User: The target is a bacterial DUF3990 domain-containing protein.

Target sequence: MHHLTTTFVLGYHGCDESVAESLIAGKNFQNSANEYDWLGAGVYFWESNPRRGLEFANEAAKRNGSKIKKPAVIGAVIDLGYCLDLLSSAGVDAVAAAYESFLKLCEKNENRLPRNEVGEDLLLRKLDCAVINHLHYVREISDLAPFDAVRGVFLEGQRIYENSGFRSKTHIQLCVRNHESIKGVFRVPDEHLNAR

Starting binder: SGLELRPMNPSKDGEIKVMIIYLNEKGKFGFKIEKADGETLKIEKDSLEDLRKEIGIKLPEFIDKKTAKEQFEEISKLLDAMQRIIELYS

The two are predicted to dock like this:
């Protein structure tokens, strides 16, 4: 079997400083599995966006009961592998089909659909999370390989000018499901965190 | 301060305790590998290209040749990643 050329991306993970130090020391990443984590259970990264990763950690540290006491961000080299990519037509079609399957299951069981909520940006995405988790459940029971990662564009923020199609805080998120995809970690250089 | 890139899983059997690819403050590119018994290989070169070539020569002399071939493929990907990290803000 050929070893095909693989691509990698740089991902940035916002966390507490103690978590960042443990990862540098060789400890494993931990999954996020909140019901509002829109790409499902896994390890979350900002693709090519160290400042947004640190900004998340700063914002999270301000919440009562936060586990982030001293905000930090760590860089990772990620081989996406078998990726459910929502930037592709195939990825979009797969998720849309998973939604229809999930909807039918909810109707059969008389369960209400979860809702995406919190502002115009839908910052808490319980529906999307449930759909992605359902997609993987169906693949598991069908003996299909799980995806190693899920990749999506998070539309966020105000239009950057009148009638703009661009939003000011739009970013790419990665949910890494297969931890073997995380090939290495590095401390983010300070110049990568500063405006130029 | 320098830049260090640390593989997450340097070996499955625990033979390799430490592996680091780095760029130090003097501008040297380095590779360090330490076995569980403390034996160490350290290589420093003026370029990632020269570093890659020397790793390819010395790694099979330091660990099992089959393991070295597999590890070199992964190390090569991380050297490419190191180059990318540097280029983003050079």
């Amino acid at each position: 079997m050929h070893h095909l050329t693989t691509t990698f991306v740089l991902g940035y993970h916002g966390c507490d400083e103690s978590v960042a130090e443990s990862l540098i020391a060789g400890k494993n990443f931990q999954n996020s599995a909140n019901e509002y984590d829109w790409l499902g259970a896994g390890v979350y990264f900002w693709e090519s966006n160290p400042r947004r990763g640190l900004e998340f950690a700063n914002e999270a540290a301000k919440r009562n009961g936060s586990k982030i006491k001293k905000p930090a961000v760590i860089g990772a080299v990620i081989d996406l592998g078998y990726c459910l990519d929502l930037l592709s037509s195939a990825g979009v079609d797969a998720v849309a089909a998973a939604y229809e399957s999930f909807l039918k299951l909810c109707e059969k069981n008389e369960n209400r659909l979860p809702r995406n909520e919190v502002g115009e940006d839908l910052l808490l995405r319980k529906l999307d999370c449930a759909v992605i988790n359902h997609l993987h459940y169906v693949r598991e029971i069908s003996d299909l390989a799980p995806f190693d990662a899920v990749r999506g564009v998070f539309l966020e923020g105000q239009r950057i000018y009148e009638n703009s199609g661009f939003r000011s805080k739009t970013h790419i998120q990665l949910c890494v499901r297969n931890h073997e995809s995380i090939k290495g970690v590095f401390r983010v250089p300070d110049e990568h965190l500063n405006a130029r | 301060s320098g830049l260090e890139l640390r593989p997450m899983n340097p070996s499955k059997d625990g033979e390799i305790k430490v592996m680091i690819i780095y760029l130090n403050e003097k501008g040297k590119f380095g590779f360090k590998i330490e076995k569980a018994d403390g034996e160490t290989l350290k290589i420093e070169k003026d370029s990632l290209e020269d570093l890659r070539k020397e790793i390819g020569i010395k790694l099979p002399e330091f660990i099992d040749k089959k393991t070295a071939k597999e590890q070199f493929e992964e190390i090569s990907k991380l050297l490419d990643a190191m180059q990318r990290i540097i280029e983003l803000y050079s």

Model: Every structure and outcome here comes from computer prediction, with nothing measured in a lab.

User: Binder Val18, Lys32 and Thr40 make no steady target contact. Does the V18A, K32S, T40V variant enhance binding?

Model: No, predicted binding is essentially unaltered, so the starting binder remains the reference, the design to beat. The new residues also stay off the target, which probably explains the tolerance.

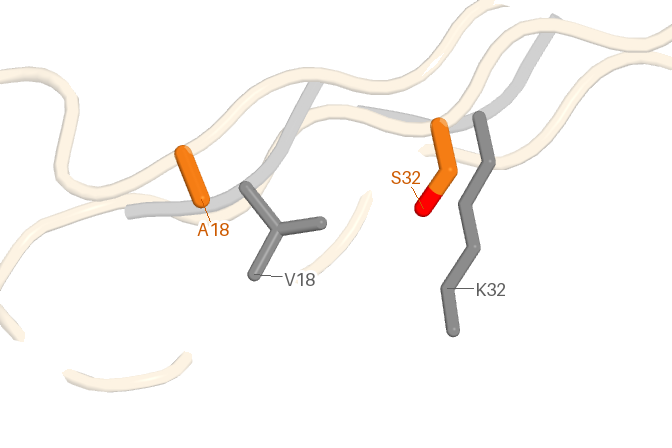
V18A and K32S, with old side chains gray and new ones orange; target residues, otherwise blue, are too distant to appear. Each close-up shows one of several predicted models, with close polar atoms joined by dashes; only those that persist from model to model count as bonds in the text.

User: In the binder's second helix, Asp80 touches target Phe8, and Ile85 touches target Leu10 and Phe186. What is the impact of D80Y with I85Y?

Model: Predicted binding strength decreases sharply. Tyr80 meets target Thr6 instead, while Tyr85 keeps the old partners and hydrogen-bonds to target His192. Binder Leu5 and Arg84 lose target Phe186 and Phe8, respectively, so the added bulk may disturb neighbouring packing.

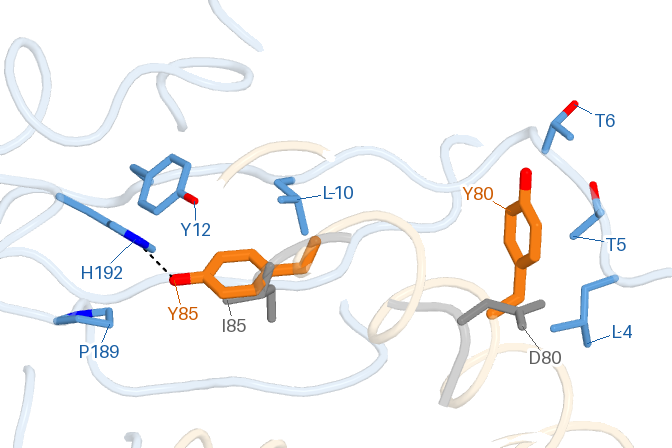
I85Y and D80Y, with target Thr6, Leu10 and His192.

User: Binder Leu5 rests on target Val77 and Gly184 to Phe186, Arg6 on target Ile24, and Tyr89 on target Glu191 and His192. Do L5F, R6W and Y89N favour binding or disfavour it?

Model: They strongly disfavour it in the prediction. Phe5 loses target Gly184 and Val185, and Asn89 only grazes its partners. Trp6 retains target Ile24 and a backbone hydrogen bond to target Val185, so poorer packing at the other two positions may be responsible.

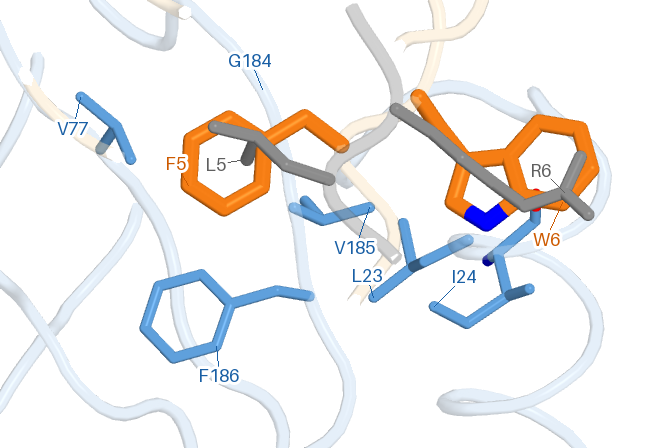
L5F and R6W, with target Ile24, Val77, Val185 and Phe186.

User: Binder Glu4 skims target Val185 to Arg187, Glu73 has no steady partner, and Leu78 lies against target Val77 and Lys183. Does the E4D, E73Q, L78I variant hold on as well as before?

Model: No, it is predicted to hold on far less well. No reliable bound arrangement emerges, so contacts cannot tell us which substitution matters.

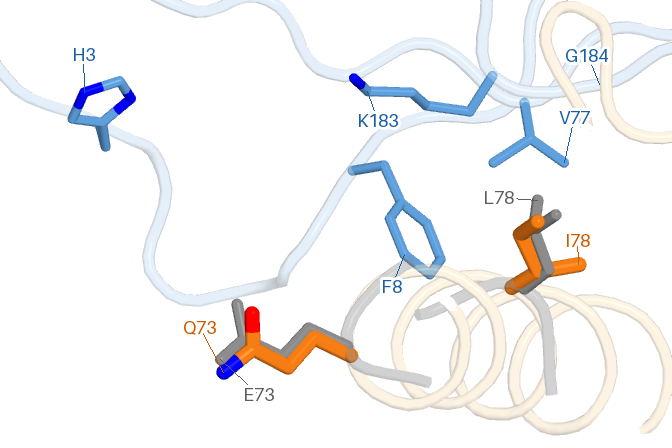
L78I and E73Q, with target Phe8, Val77 and Lys183.

User: Near binder Leu5, Pro7 brushes target Lys183 and Gly184, while in the helix Ala81 meets target Phe8 and Val77. Does the L5I, P7L, A81V variant show enhanced affinity?

Model: No, predicted affinity is comparable, and the reference stays. Ile5 keeps target Gly184 and Phe186, while Leu7 and Val81 retain their predecessors' partners. These sites seem to accept modest aliphatic changes.

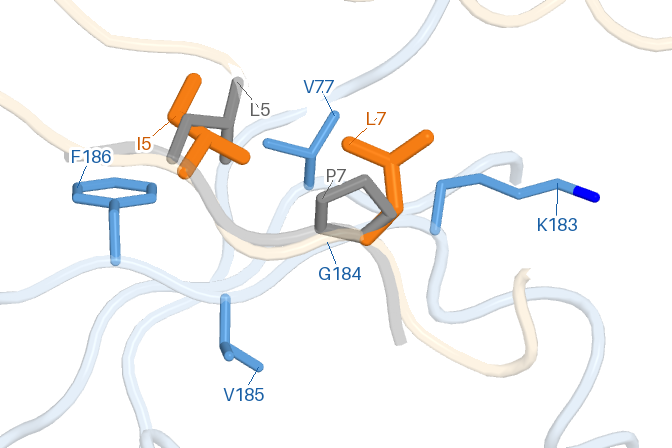
L5I and P7L, with target Val77, Gly184 and Phe186.

User: Binder Leu5 covers the patch around target Phe186, Asn9 grazes target Glu180, and Asp80 touches target Phe8. Do L5H, N9Q and D80N give the target a stronger partner?

Model: No, a much weaker one is predicted. The binder docks differently, with His5 faintly touching target Tyr82 and Leu144, and neither Gln9 nor Asn80 engaged. Polar histidine may suit the original hydrophobic patch poorly.

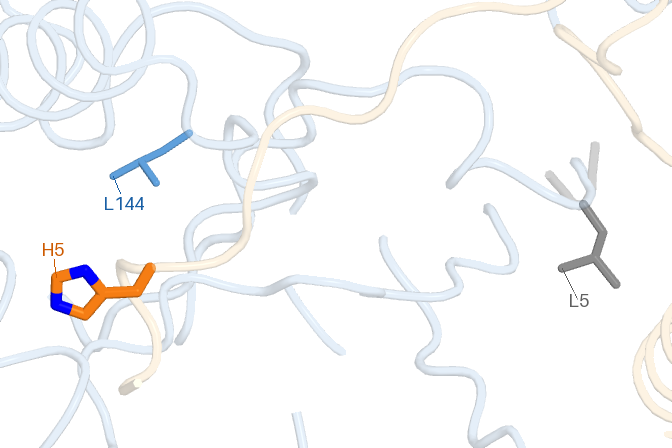
L5H near target Leu144, with the old binder laid onto the new pose.

User: Binder Arg84 leans on target Phe8, and Tyr89 on target Glu191 and His192. Does the R84Y, Y89H variant enhance binding?

Model: No, computed binding is about unaltered, so neither is kept. Both rings preserve those contacts, and Tyr84 adds target Leu10. Rings can apparently supply similar packing at both sites.

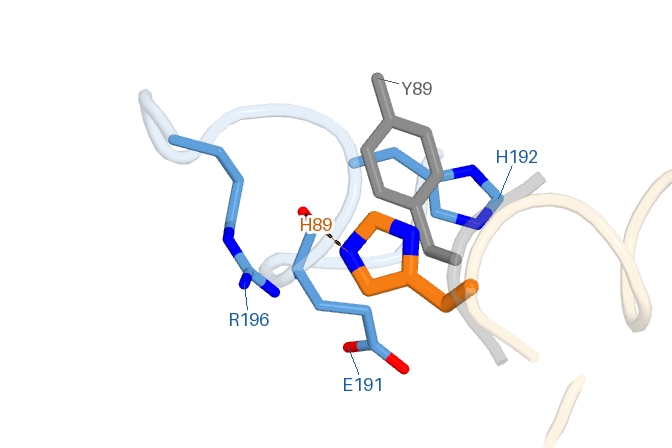
Y89H, with target Glu191, His192 and Arg196.

User: Binder Met8 nestles against target Phe29 and Ile182 to Val185, Glu74 forms a salt bridge with target Lys183, and Tyr89 meets target His192. Identify the impact of M8W, E74Q and Y89L.

Model: Modelled binding strength decreases. Trp8 reaches target Gly26 to Asn28 but stops packing against target Lys183 and Gly184, while Leu89 touches target Pro189 and His192. Neutral Gln74 cannot form the salt bridge, a plausible cost alongside the shifted packing.

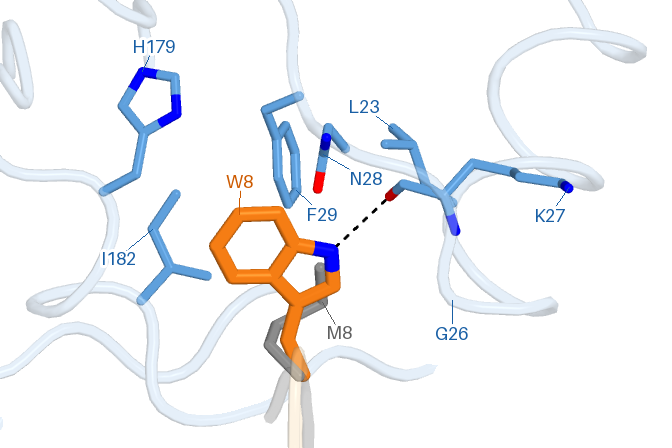
M8W, with target Gly26 to Phe29 and Ile182.

User: Binder Met8 and Leu78 both touch target Lys183, and Lys77 skims target Phe8 and Asp79. Do M8Y, K77Y and L78W favour binding or disfavour it?

Model: They are predicted to disfavour it. Tyr8 adds a hydrogen bond to the backbone of target Leu23, Tyr77 settles on target Phe8, and Trp78 keeps leucine's partners. However, binder Leu5 loses target Val77, Gly184 and Val185, suggesting that the larger rings displace it.

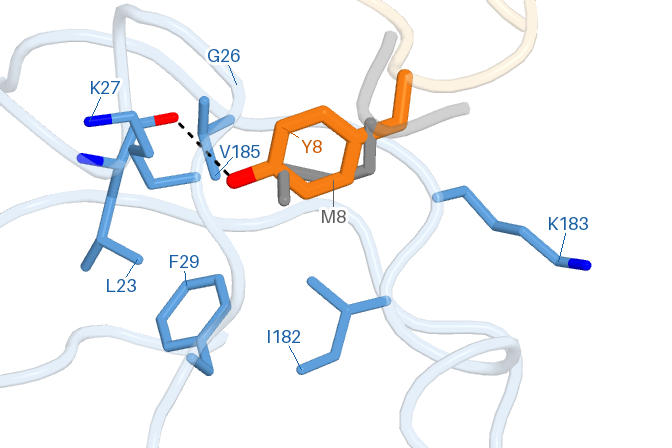
M8Y, with target Leu23, Phe29 and Lys183.

User: Binder Glu74 and Leu78 engage target Lys183, and Tyr89 target Glu191 and His192. Does the E74Q, L78E, Y89H variant still hold on as well?

Model: No, its predicted hold is much weaker. His89 hydrogen-bonds to target His192, but the salt bridge disappears and Glu78 loses target Val77. Since Y89H was tolerated earlier, the likelier causes are the missing charge pair and a carboxylate replacing hydrophobic packing.

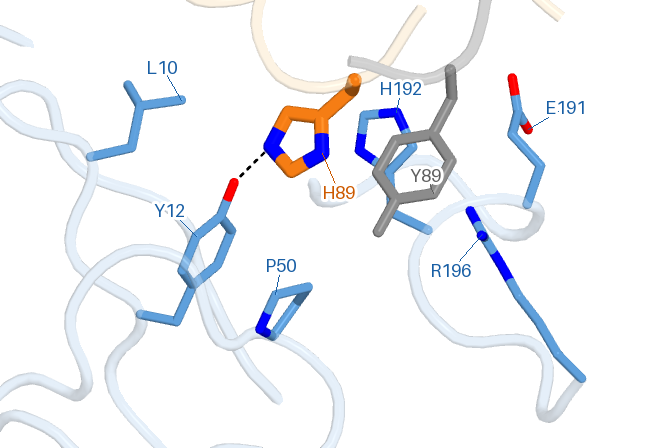
Y89H, with target Tyr12, Glu191 and His192.

User: Binder Leu5 and Ile85 share target Phe186, and Arg84 touches target Phe8. Does the L5A, R84W, I85V variant show enhanced affinity?

Model: No, expected affinity is greatly diminished. The binder cannot be placed reliably, so new contacts are unknown. Shortening two hydrophobic side chains might leave target Phe186 poorly covered.

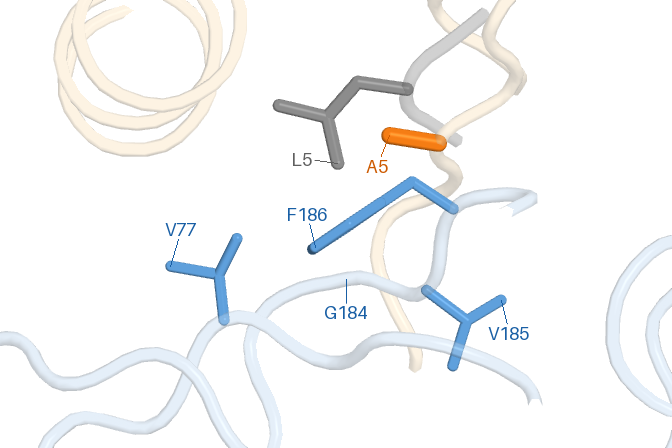
L5A, with target Val77 and Gly184 to Phe186.

User: Binder Leu5 meets target Val77 and Phe186 from the first strand, while Tyr89 meets target His192. Do L5P and Y89F make a stronger partner?

Model: No, a far weaker one in the prediction, with no dependable docking. Proline lacks a backbone NH and fits strands poorly, so it may distort the pairing with the target, though its effect is not isolated.

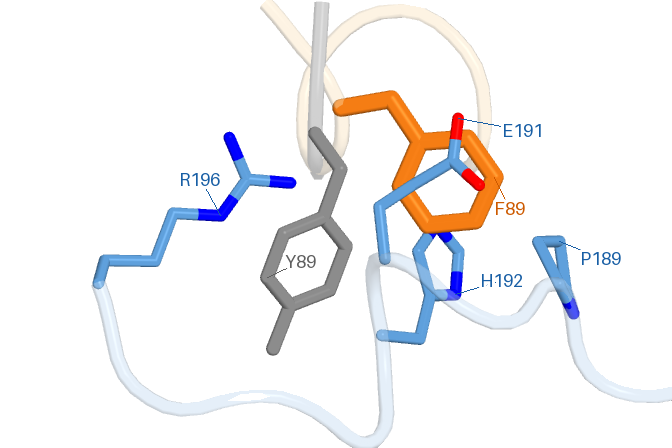
Y89F laid onto the earlier design's pose, with target Pro189, Glu191 and His192.

User: Binder Gly2, Pro10 and Lys32 have no lasting target contact. Does the G2L, P10I, K32S variant enhance binding?

Model: Yes, it enhances predicted binding and becomes the reference, with all three carried forward. None engages the target, but binder Arg6 now hydrogen-bonds to the backbones of target Ile24 and Ala25. Replacing glycine and proline might adjust the intervening strand, although the cause is uncertain.

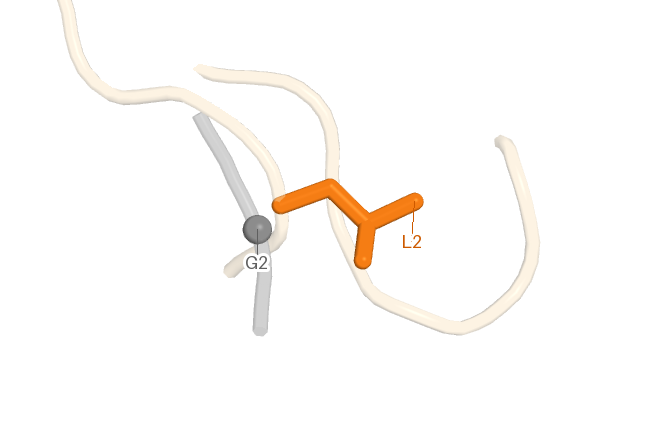
G2L, with no target residue near enough to draw.

User: Binder Val18 and Thr40 still lack steady target partners. What is the impact of V18A with T40V on this reference?

Model: Predicted binding strength is practically unaffected, so the pair is not adopted. Both remain off the interface. Binder Asn9 and Arg84 gain hydrogen bonds while Arg6 loses target Ala25, with no evident net benefit.

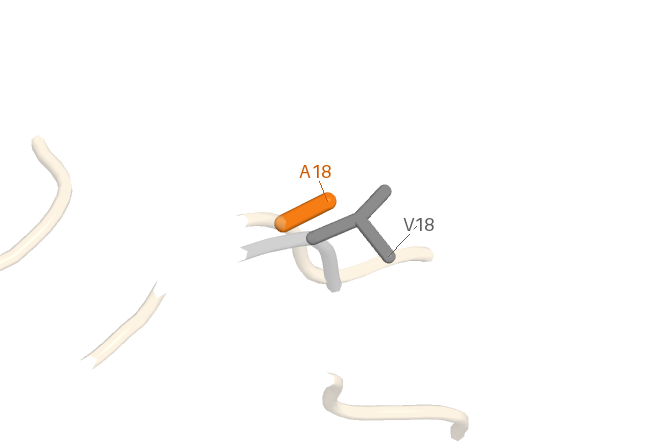
V18A, with no target residue within drawing range.

User: Binder Arg84 touches target Phe8, Ile85 target Leu10 and Phe186, and Tyr89 target His192. Do R84E, I85T and Y89R favour binding or disfavour it?

Model: They heavily disfavour modelled binding. Arg89 forms a salt bridge with target Glu191, but Glu84 and Thr85 scarcely reach the target. A new charge pair apparently cannot replace the lost hydrophobic packing.

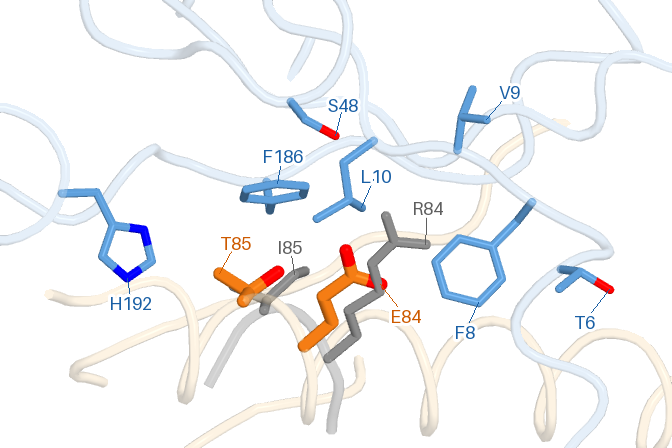
R84E and I85T, with target Phe8, Leu10, Phe186 and His192.

User: Neither binder Val18 nor Met82 steadily contacts the target. Does the V18A, M82F variant show enhanced affinity over the reference?

Model: Yes, predicted affinity is greatly enhanced, making this the new reference. Neither new residue engages the target, yet binder Tyr89 gains target Phe186 and a hydrogen bond to target Tyr12, and binder Asn9 bonds to the backbone of target His179. Repacking within the binder may reposition the helix. V18A brought no gain in earlier combinations, which hints at Phe82 or the pair together.

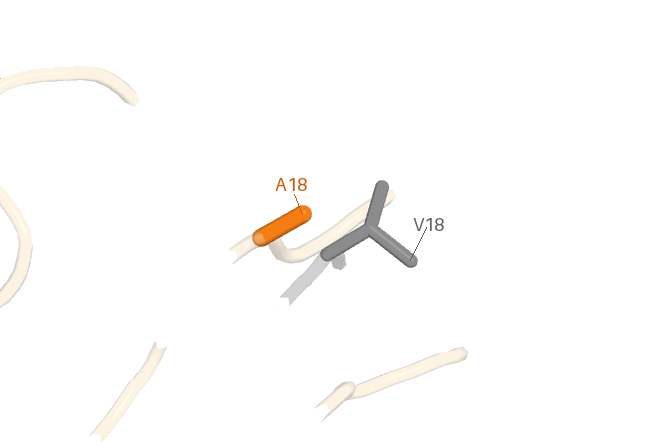
V18A, with the target too distant to be drawn.

User: Which design is best overall, and what does this target want?

Model: The best carries G2L, P10I, V18A, K32S and M82F, and is predicted to bind far better than the start: SLLELRPMNISKDGEIKAMIIYLNEKGKFGFSIEKADGETLKIEKDSLEDLRKEIGIKLPEFIDKKTAKEQFEEISKLLDAFQRIIELYS

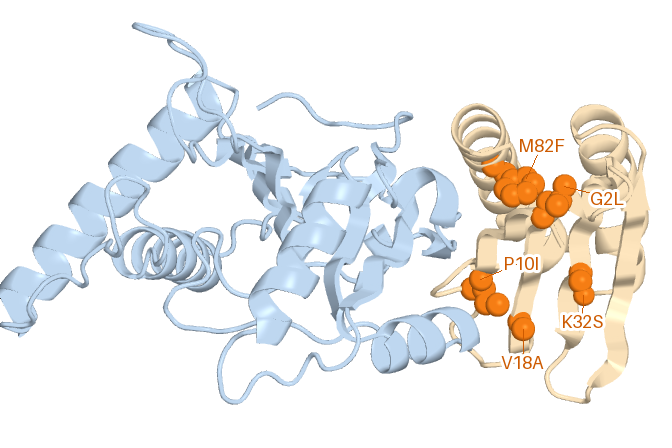
The final complex, with target pale blue, binder pale orange and side chains that differ from the start as orange spheres.

The predictions favour a binder whose Arg6 and Met8 backbones pair with target Val185 and Lys183. They prefer leucine or isoleucine at binder position 5 against target Phe186, and flexible Met8 beside target Phe29. Along the binder helix, they favour acidic Glu74 and aliphatic Leu78 at target Lys183, a small hydrophobic residue at 81 and a long or aromatic one at 84 against target Phe8, Ile85 on target Leu10 and Phe186, and a ring at 89 near target His192.

Because substitutions came in groups, these preferences are inferences. The predictions argue against rings, alanine or proline at binder position 5, bulky aromatics at 8, 78 or 85, polar replacements at 78 or 85, and neutralising Glu74. They favour keeping these interface side chains while varying residues away from the target that may help position them.